Researcher: The target is a DUF433 domain-containing protein from Cyanophyceae, and the binder is a nanobody.

Target sequence: MTHQELETQLLALTPTEKAEAIQILTQTLNQGSYRITKTPGVCGSEACIANTRIPIWLLVESRRLGITEAQLLNDYPHISAADLVNAWAYANAHPEEIAAAIDKNEAA

Starting nanobody: QLQLVESGGGLVQAGGSMRLSCAASGSISLGSAGWHRQAPGKQRELVAAIISSYTHPDDSVKGRFTISRDNTKNTVYLQMNSLKVEDTAVYYCARLSSDDPSYLYWGQGTQVTVSS

A model of the two together, with the target as the first chain:
């Protein structure tokens, strides 16, 4: 879909439909893969919280050792509770990728 | 078979320092590890964790306690400074289980007693 095609469809919505679309888009941006990126030169191209150097595997290992979500948010002030939800959803959807990242980063 | 042995505990005056050690044996290399503590009548709580090069001291001990690791000795340390009476507890070393990711291997514990 081109930018112009998307723009035309969005501008044709009624005000009520635009509000609903904003709510849907906001919800999807706060879930899963939109907020998680693989960027060359960042975290070795591993999955990270978008616009941070915080890899998903680190958050997973932290939780397994008993670090609470409240402590994670305090330790990493650039991430939100929604980012943690996205991280857990990502890890659940990509368990082999996260396990491999853990093994890679724990190896001597 | 992995065995965790804590050492370095004992009696110390408030304001003092103490270093705990957790030696691991067996064929499994050190990975993610942590120190937990349990005061009388309380639940066991995380004190500090080390994951790769990342350390996560609990807010109650931040700036006072430092977790570190020496992989050549397969040993994790907890340096405790500016000790307070409320730090009195049995301190346990913990490692993640490879068989069950929600299960931690625990050492026997070492008593730390901080007197006023």
């Amino acid at each position: 879909m081109t930018h112009q095609e998307l723009e035309t469809q969005l501008l044709a919505l009624t005000p009520t439909e635009k509000a609903e679309a904003i709510q849907i888009l906001t919800q999807t941006l706060n879930q899963g893969s939109y907020r998680i990126t693989k960027t060359p030169g960042v975290c070795g191209s591993e999955a990270c919280i978008a616009n941070t150097r915080i890899p998903i595997w680190l958050l997973v290992e932290s939780r397994r050792l008993g670090i609470t979500e409240a402590q994670l948010l305090n330790d990493y002030p650039h991430i939100s509770a929604a980012d943690l939800v996205n991280a857990w959803a990502y890890a659940n959807a990509h368990p082999e990728e996260i396990a491999a990242a853990i093994d890679k980063n724990e190896a001597a | 078979q992995l065995q965790l042995v804590e050492s370095g505990g004992g009696l110390v005056q408030a304001g003092g320092s103490m270093r705990l050690s957790c030696a691991a044996s067996g064929s499994i290399s050190l990975g993610s590890a942590g120190w937990h503590r349990q005061a009388p009548g309380k639940q066991r709580e995380l004190v500090a964790a080390i994951i790769s090069s990342y350390t996560h001291p609990d807010d109650s001990v931040k700036g006072r306690f430092t977790i570190s690791r020496d992989n050549t000795k397969n040993t994790v340390y907890l340096q405790m400074n500016s000790l307070k009476v409320e730090d009195t507890a049995v301190y346990y070393c913990a490692r993640l289980s490879s068989d069950d990711p929600s299960y931690l291997y625990w050492g026997q514990g070492t008593q730390v007693t901080v007197s006023s």

What is the site like?

Modeller: It is mostly helical, with nonpolar target residues such as W57, L58, L65 and I67 lying among the acidic E61, D75 and E106 and the basic R64. Numbering runs sequentially along each chain, not by an antibody scheme. All structures and binding outcomes here are computational estimates, with no measurements behind them. Each candidate is built on and compared with the baseline, the best design so far.

Researcher: What does I51->W do in the binder's CDR2?

Modeller: I51 rests against the target's W57, L58, E61, S62 and L65. With tryptophan, predicted binding is weaker. No reliable pose emerges, but the double ring is probably too bulky for the space isoleucine fills.

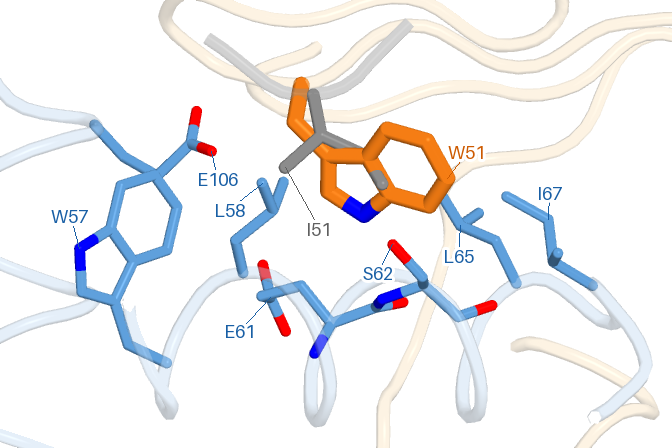
I51->W overlaid on the baseline pose, with the old side chain gray, the new one orange and target residues, including W57, L58 and L65, blue. Here and below, any dashes link polar atoms that lie close in one sampled model; a bond that most other predictions lack is treated as absent in the text.

Researcher: What about G34->D together with I51->P?

Modeller: G34, in CDR1, only grazes the target's L65, while I51 has the broad contact just described. Predicted binding is much weaker, and the binder's placement is uncertain. Proline could distort CDR2, or aspartate could sit poorly beside a leucine, but this pair cannot separate the two effects.

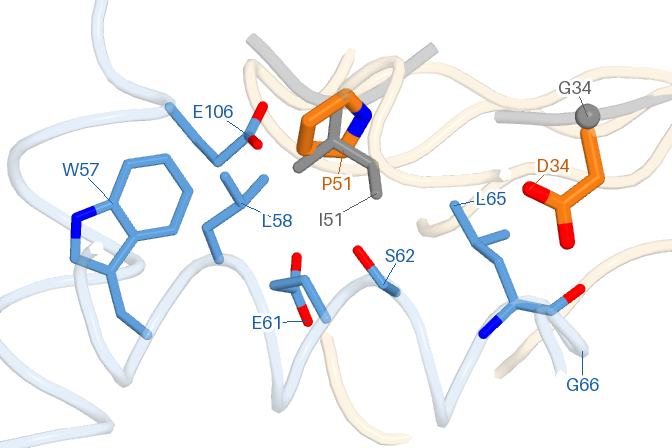
G34->D and I51->P overlaid on the baseline pose, near target W57, L58, L65 and G66.

Researcher: And I51->P with P101->S?

Modeller: Besides I51, this replaces a CDR3 proline that leans on the target's R64 and hydrogen-bonds to it through the backbone. The pair gives much weaker predicted binding, with no dependable pose. Suspicion falls on I51->P, shared with the previous candidate, though neither isolates it.

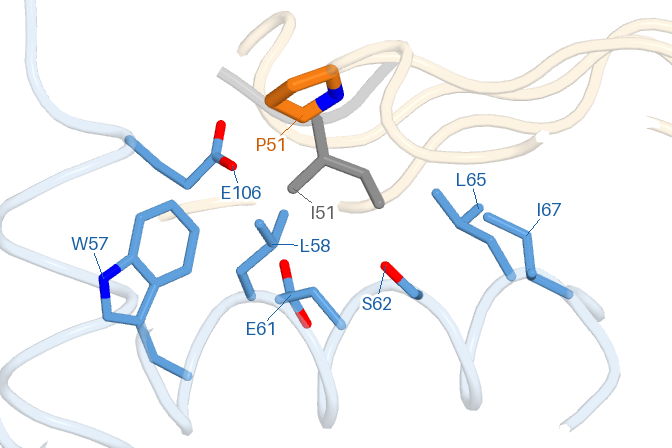
I51->P overlaid on the baseline pose, among target W57, L58, E61 and L65.

Researcher: How does H56->Q fare?

Modeller: H56, in CDR2, touches the target's I67 and Y76 and hydrogen-bonds to D75 and Y76. Predicted binding is weaker with glutamine. Its contacts cannot be assigned with confidence, but a flexible polar chain may cover this surface less well than a flat ring.

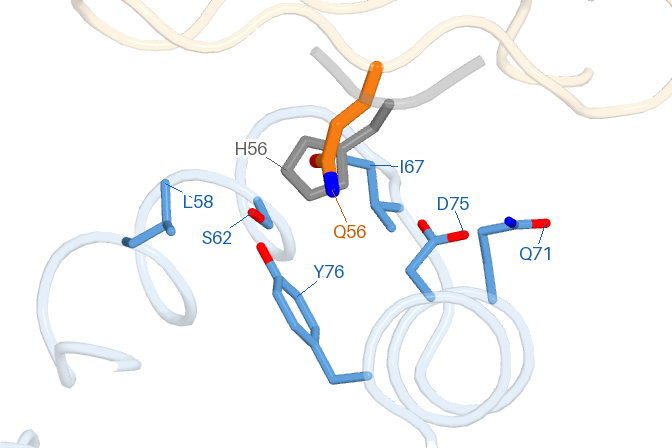
H56->Q beside target I67, D75 and Y76.

Researcher: What happens with A33->D?

Modeller: A33, in CDR1, just brushes the target's L65. Predicted binding is essentially unchanged, so the baseline keeps alanine. Aspartate makes the same glancing contact, suggesting that this side chain contributes little to the interface.

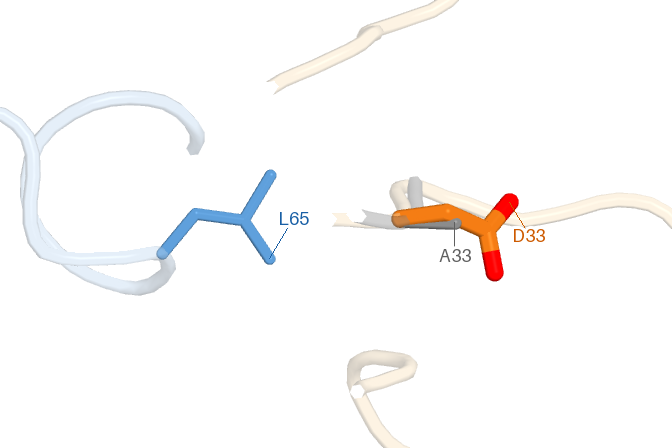
A33->D near target L65.

Researcher: Suppose S52->A is combined with L104->D?

Modeller: Both are marginal contacts: S52 in CDR2 skims the target's W57, N105 and E106, and L104 in CDR3 skims R64 and L65. Predicted binding comes out weaker, without a trustworthy pose. Losing a hydroxyl or placing a charge near L65 might each be responsible.

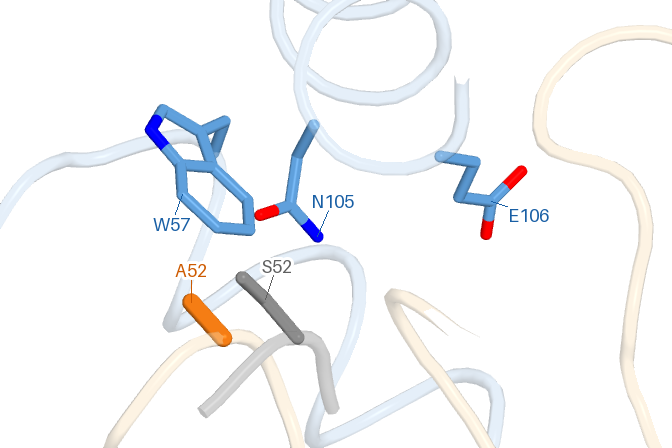
S52->A beside target W57, N105 and E106.

Researcher: What about Y54->G with H56->F?

Modeller: In CDR2, Y54 lies against the target's L58, and H56 meets I67, D75 and Y76. Together the substitutions make predicted binding weaker and leave the pose unresolved. Glycine removes a ring and loosens the backbone, while phenylalanine gives up hydrogen bonds, so either could matter.

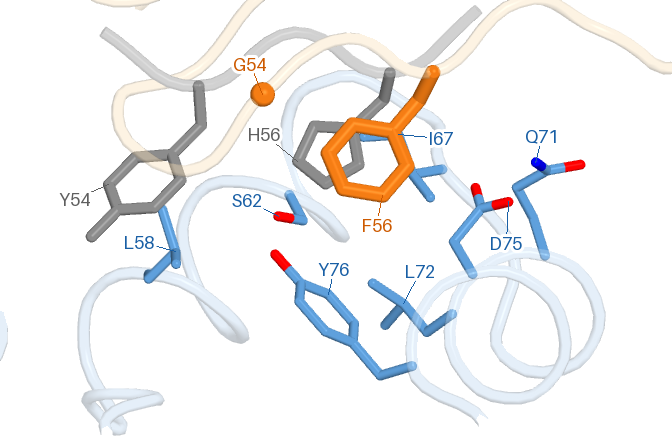
Y54->G and H56->F near target L58, I67, D75 and Y76.

Researcher: And I51->S?

Modeller: This replaces the isoleucine nestled among the target's W57, L58 and L65. Predicted binding is weaker, with no clear placement. Serine is probably too small and polar. Taken with tryptophan and the proline pairs, it suggests that both shape and nonpolar character count here.

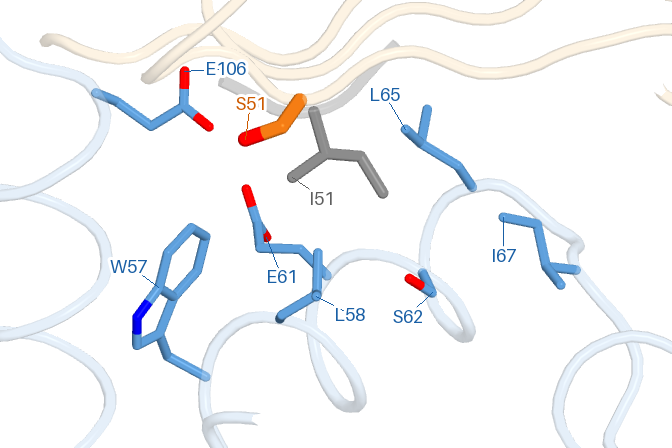
I51->S overlaid on the baseline pose, among target W57, L58, S62 and L65.

Researcher: What does H56->F do alone?

Modeller: It removes histidine's hydrogen bonds to the target's D75 and Y76, this time leaving the binder's Y54 intact. Predicted binding is stronger, and this candidate becomes the baseline. F56 settles against the target's L58 and I67, and the binder's R69 gains a salt bridge to E106. A nonpolar ring apparently suits this patch better than histidine or glutamine. That also points to Y54->G as the liability in the earlier pair.

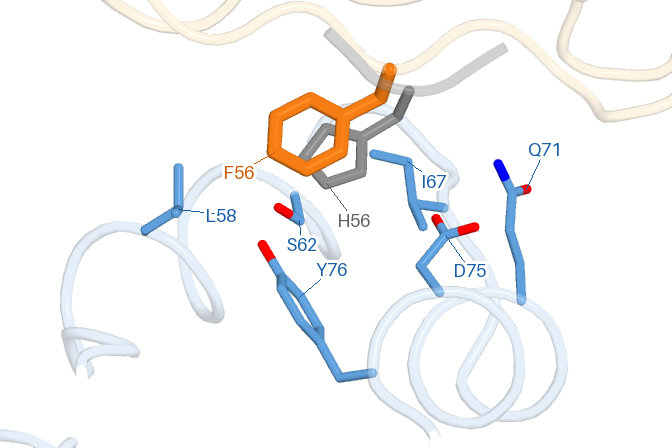
H56->F beside target L58, I67, D75 and Y76.

Researcher: How does S32->T compare?

Modeller: S32, in CDR1, hydrogen-bonds to the target's E61 and E106 and touches L65. Threonine makes predicted binding weaker. It keeps those contacts and even adds a backbone hydrogen bond to E106. However, the binder's S52 loses its hydrogen bonds to N105 and E106, and R69 loses its salt bridge. The extra methyl may nudge neighbouring contacts out of alignment.

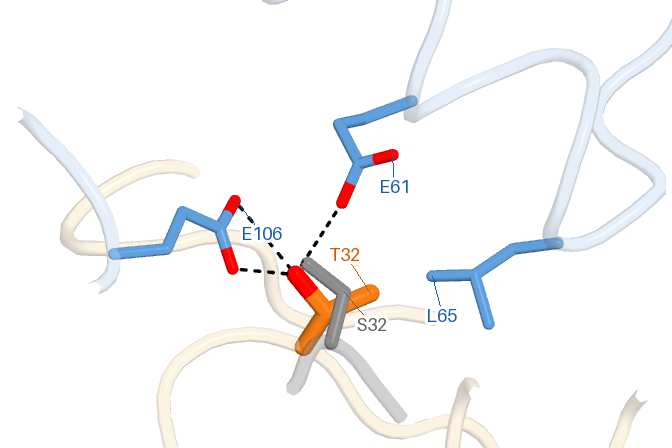
S32->T with target E61, L65 and E106.

Researcher: And S32->D?

Modeller: The serine hydroxyl links those same two target glutamates. With aspartate, predicted binding is much weaker, and no convincing pose forms. A negative charge between two acids is likely to be repelled.

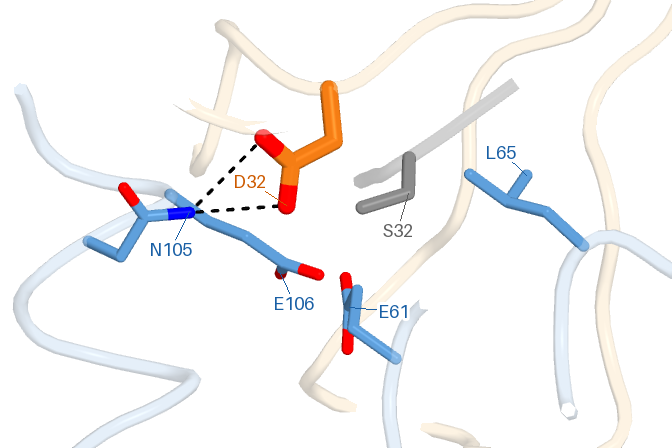
S32->D near target E61, L65, N105 and E106.

Researcher: What comes of P57->N?

Modeller: P57, in CDR2, scarcely reaches the target's Q71. Predicted binding is stronger, so N57 joins F56 in the baseline. Asparagine makes no lasting target contact itself. Instead, the binder's F56 trades L58 for Q71, its D58 hydrogen-bonds to Q71, and its D59 no longer sits close to the like-charged target D75. Removing proline's constraint may let this stretch settle more favorably.

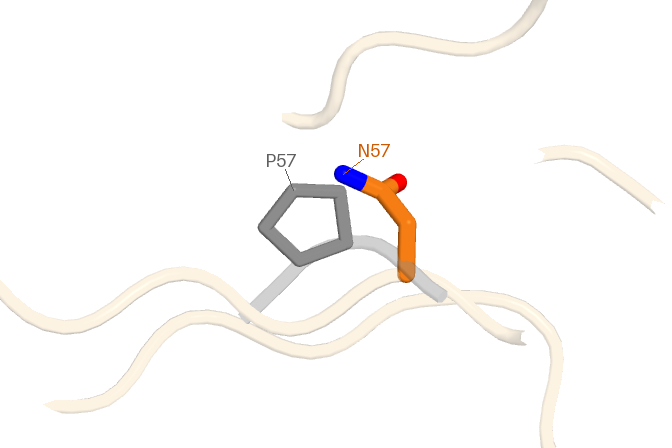
P57->N, with no target residue close enough to be drawn.

Researcher: What about I51->P by itself?

Modeller: I51 still contacts the target's W57, L58, E61, S62 and L65. Predicted binding becomes much weaker, and the pose is uncertain. Proline alone is thus enough for a large loss, probably because it both shrinks the nonpolar contact and disturbs the backbone.

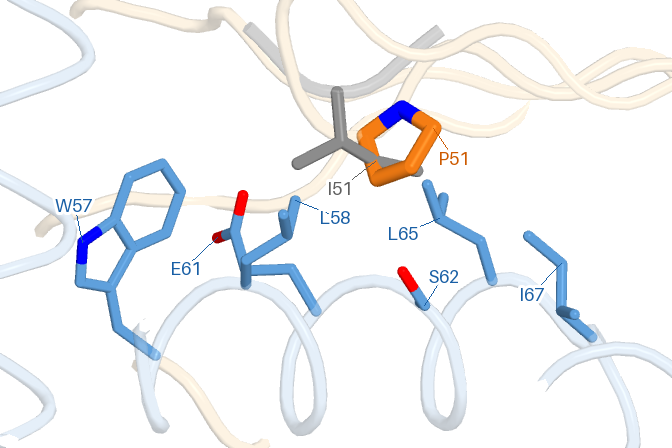
I51->P among target W57, L58, E61, S62 and L65.

Researcher: And G31->R with N57->Y?

Modeller: G31, in CDR1, only grazes the target's E106, and N57 has no steady partner. The pair yields stronger predicted binding, and both substitutions enter the baseline. R31 lies along the target's E61, I102 and E106 and forms a salt bridge with E61, although it also approaches the positive R64. The binder's L104 gains contact with L65. Y57 has no persistent target contact, so arginine seems the likelier contributor, but the pair alone cannot establish that.

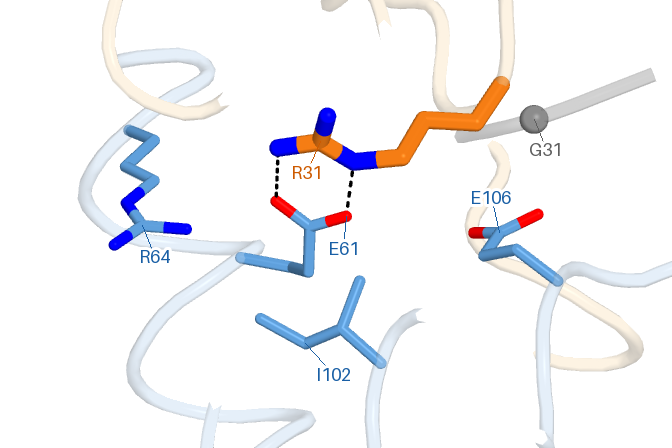
G31->R beside target E61, R64, I102 and E106.

Researcher: What does R31->G do, with Y57 retained?

Modeller: It removes the side chain spanning the target's E61, I102 and E106. Predicted binding is weaker. Glycine hardly reaches E106, and the binder's L104 loses its contact with L65. This isolates a contribution from arginine, while leaving that of Y57 unsettled.

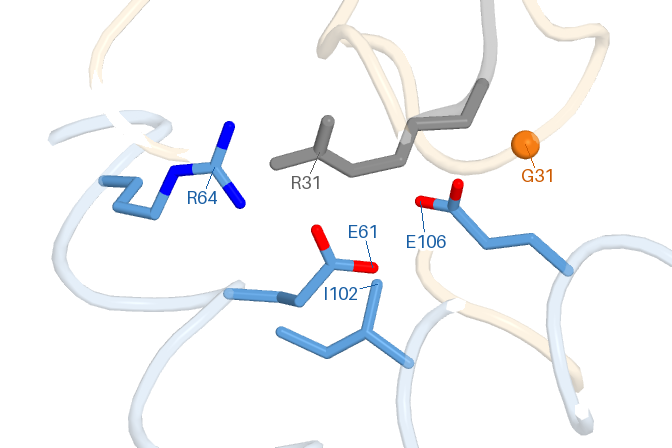
R31->G beside target E61, R64, I102 and E106.

Researcher: How about S32->Y?

Modeller: S32 still bonds to the target's E61 and E106 and rests on L65. Tyrosine leaves predicted binding much weaker. It merely brushes E106, and the binder's framework residues H36 and L46 lose their contacts with L65, although Y54 gains a hydrogen bond to the backbone of the target's R53. Alongside threonine and aspartate, this suggests a tight spot suited to a very small, neutral hydrogen-bond donor.

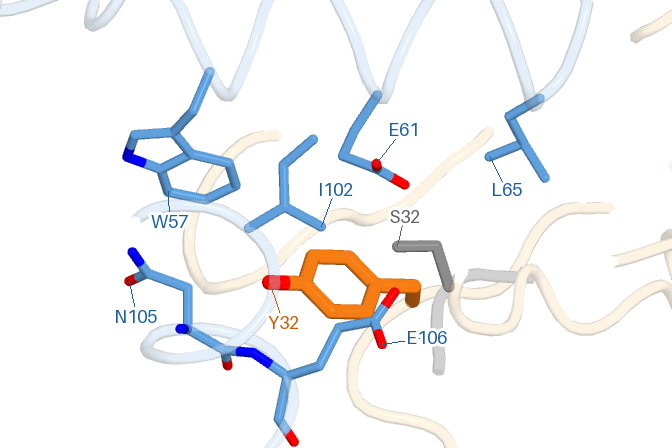
S32->Y among target W57, E61, L65 and E106.

Researcher: What happens with R31->L?

Modeller: Arginine pairs with the target's E61 and also touches I102 and E106. Predicted binding is weaker with leucine, which retains only the E106 contact. As with glycine, the missing reach and positive charge are the likely cause.

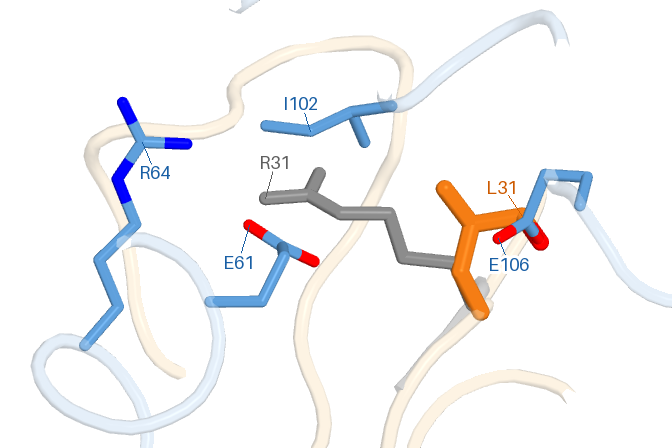
R31->L near target E61, R64, I102 and E106.

Researcher: And A49->L?

Modeller: A49, in CDR2, sits against the target's I67. Predicted binding stays about the same, so alanine remains. Leucine reaches S62 and L65 as well, and the binder's Y54 exchanges its W57 contact for Y76 and a hydrogen bond to D75. Meanwhile the binder's L46 loses L65, and its K62 loses a salt bridge to D75. The gains and losses plausibly cancel.

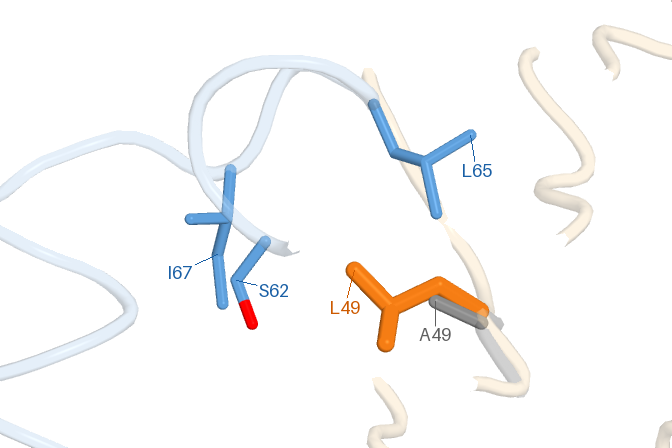
A49->L beside target S62, L65 and I67.

Researcher: Which design is best overall?

Modeller: The one carrying G31->R, H56->F and P57->Y, the last by way of asparagine. Its predicted binding is much stronger than the starting design's, and its interface is modelled with confidence.

Its sequence: QLQLVESGGGLVQAGGSMRLSCAASGSISLRSAGWHRQAPGKQRELVAAIISSYTFYDDSVKGRFTISRDNTKNTVYLQMNSLKVEDTAVYYCARLSSDDPSYLYWGQGTQVTVSS

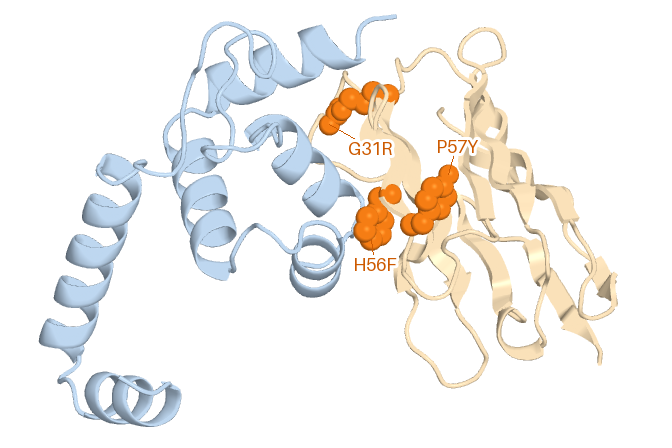
The whole final complex, with the target pale blue, the binder pale orange and the side chains that differ from the start as orange spheres.

Researcher: What does this target want from a binder?

Modeller: The predictions favor a nonpolar centre, with the binder's I51 fitted among the target's W57, L58 and L65, an aromatic Y54 against W57 and L58, and F56 against I67 and Q71. Facing the target's E61 and E106, they favor a long, positive arginine at binder position 31 and a small serine at 32. Position 57 appears to act indirectly and to do better without proline.

The modelled framework contributes too, although these positions are not varied: the binder's H36 and L46 hold the target's L65, while K62 and R69 form salt bridges with D75 and E106 respectively. From CDR3, L96 and L104 also cover L65.

The predictions disfavor proline, tryptophan or serine at binder position 51, added bulk or negative charge at 32, glycine or leucine at 31, glutamine at 56 and probably glycine at 54. They favor side chains that fit while preserving their neighbours' contacts, since a contact gained in one place can cost several elsewhere.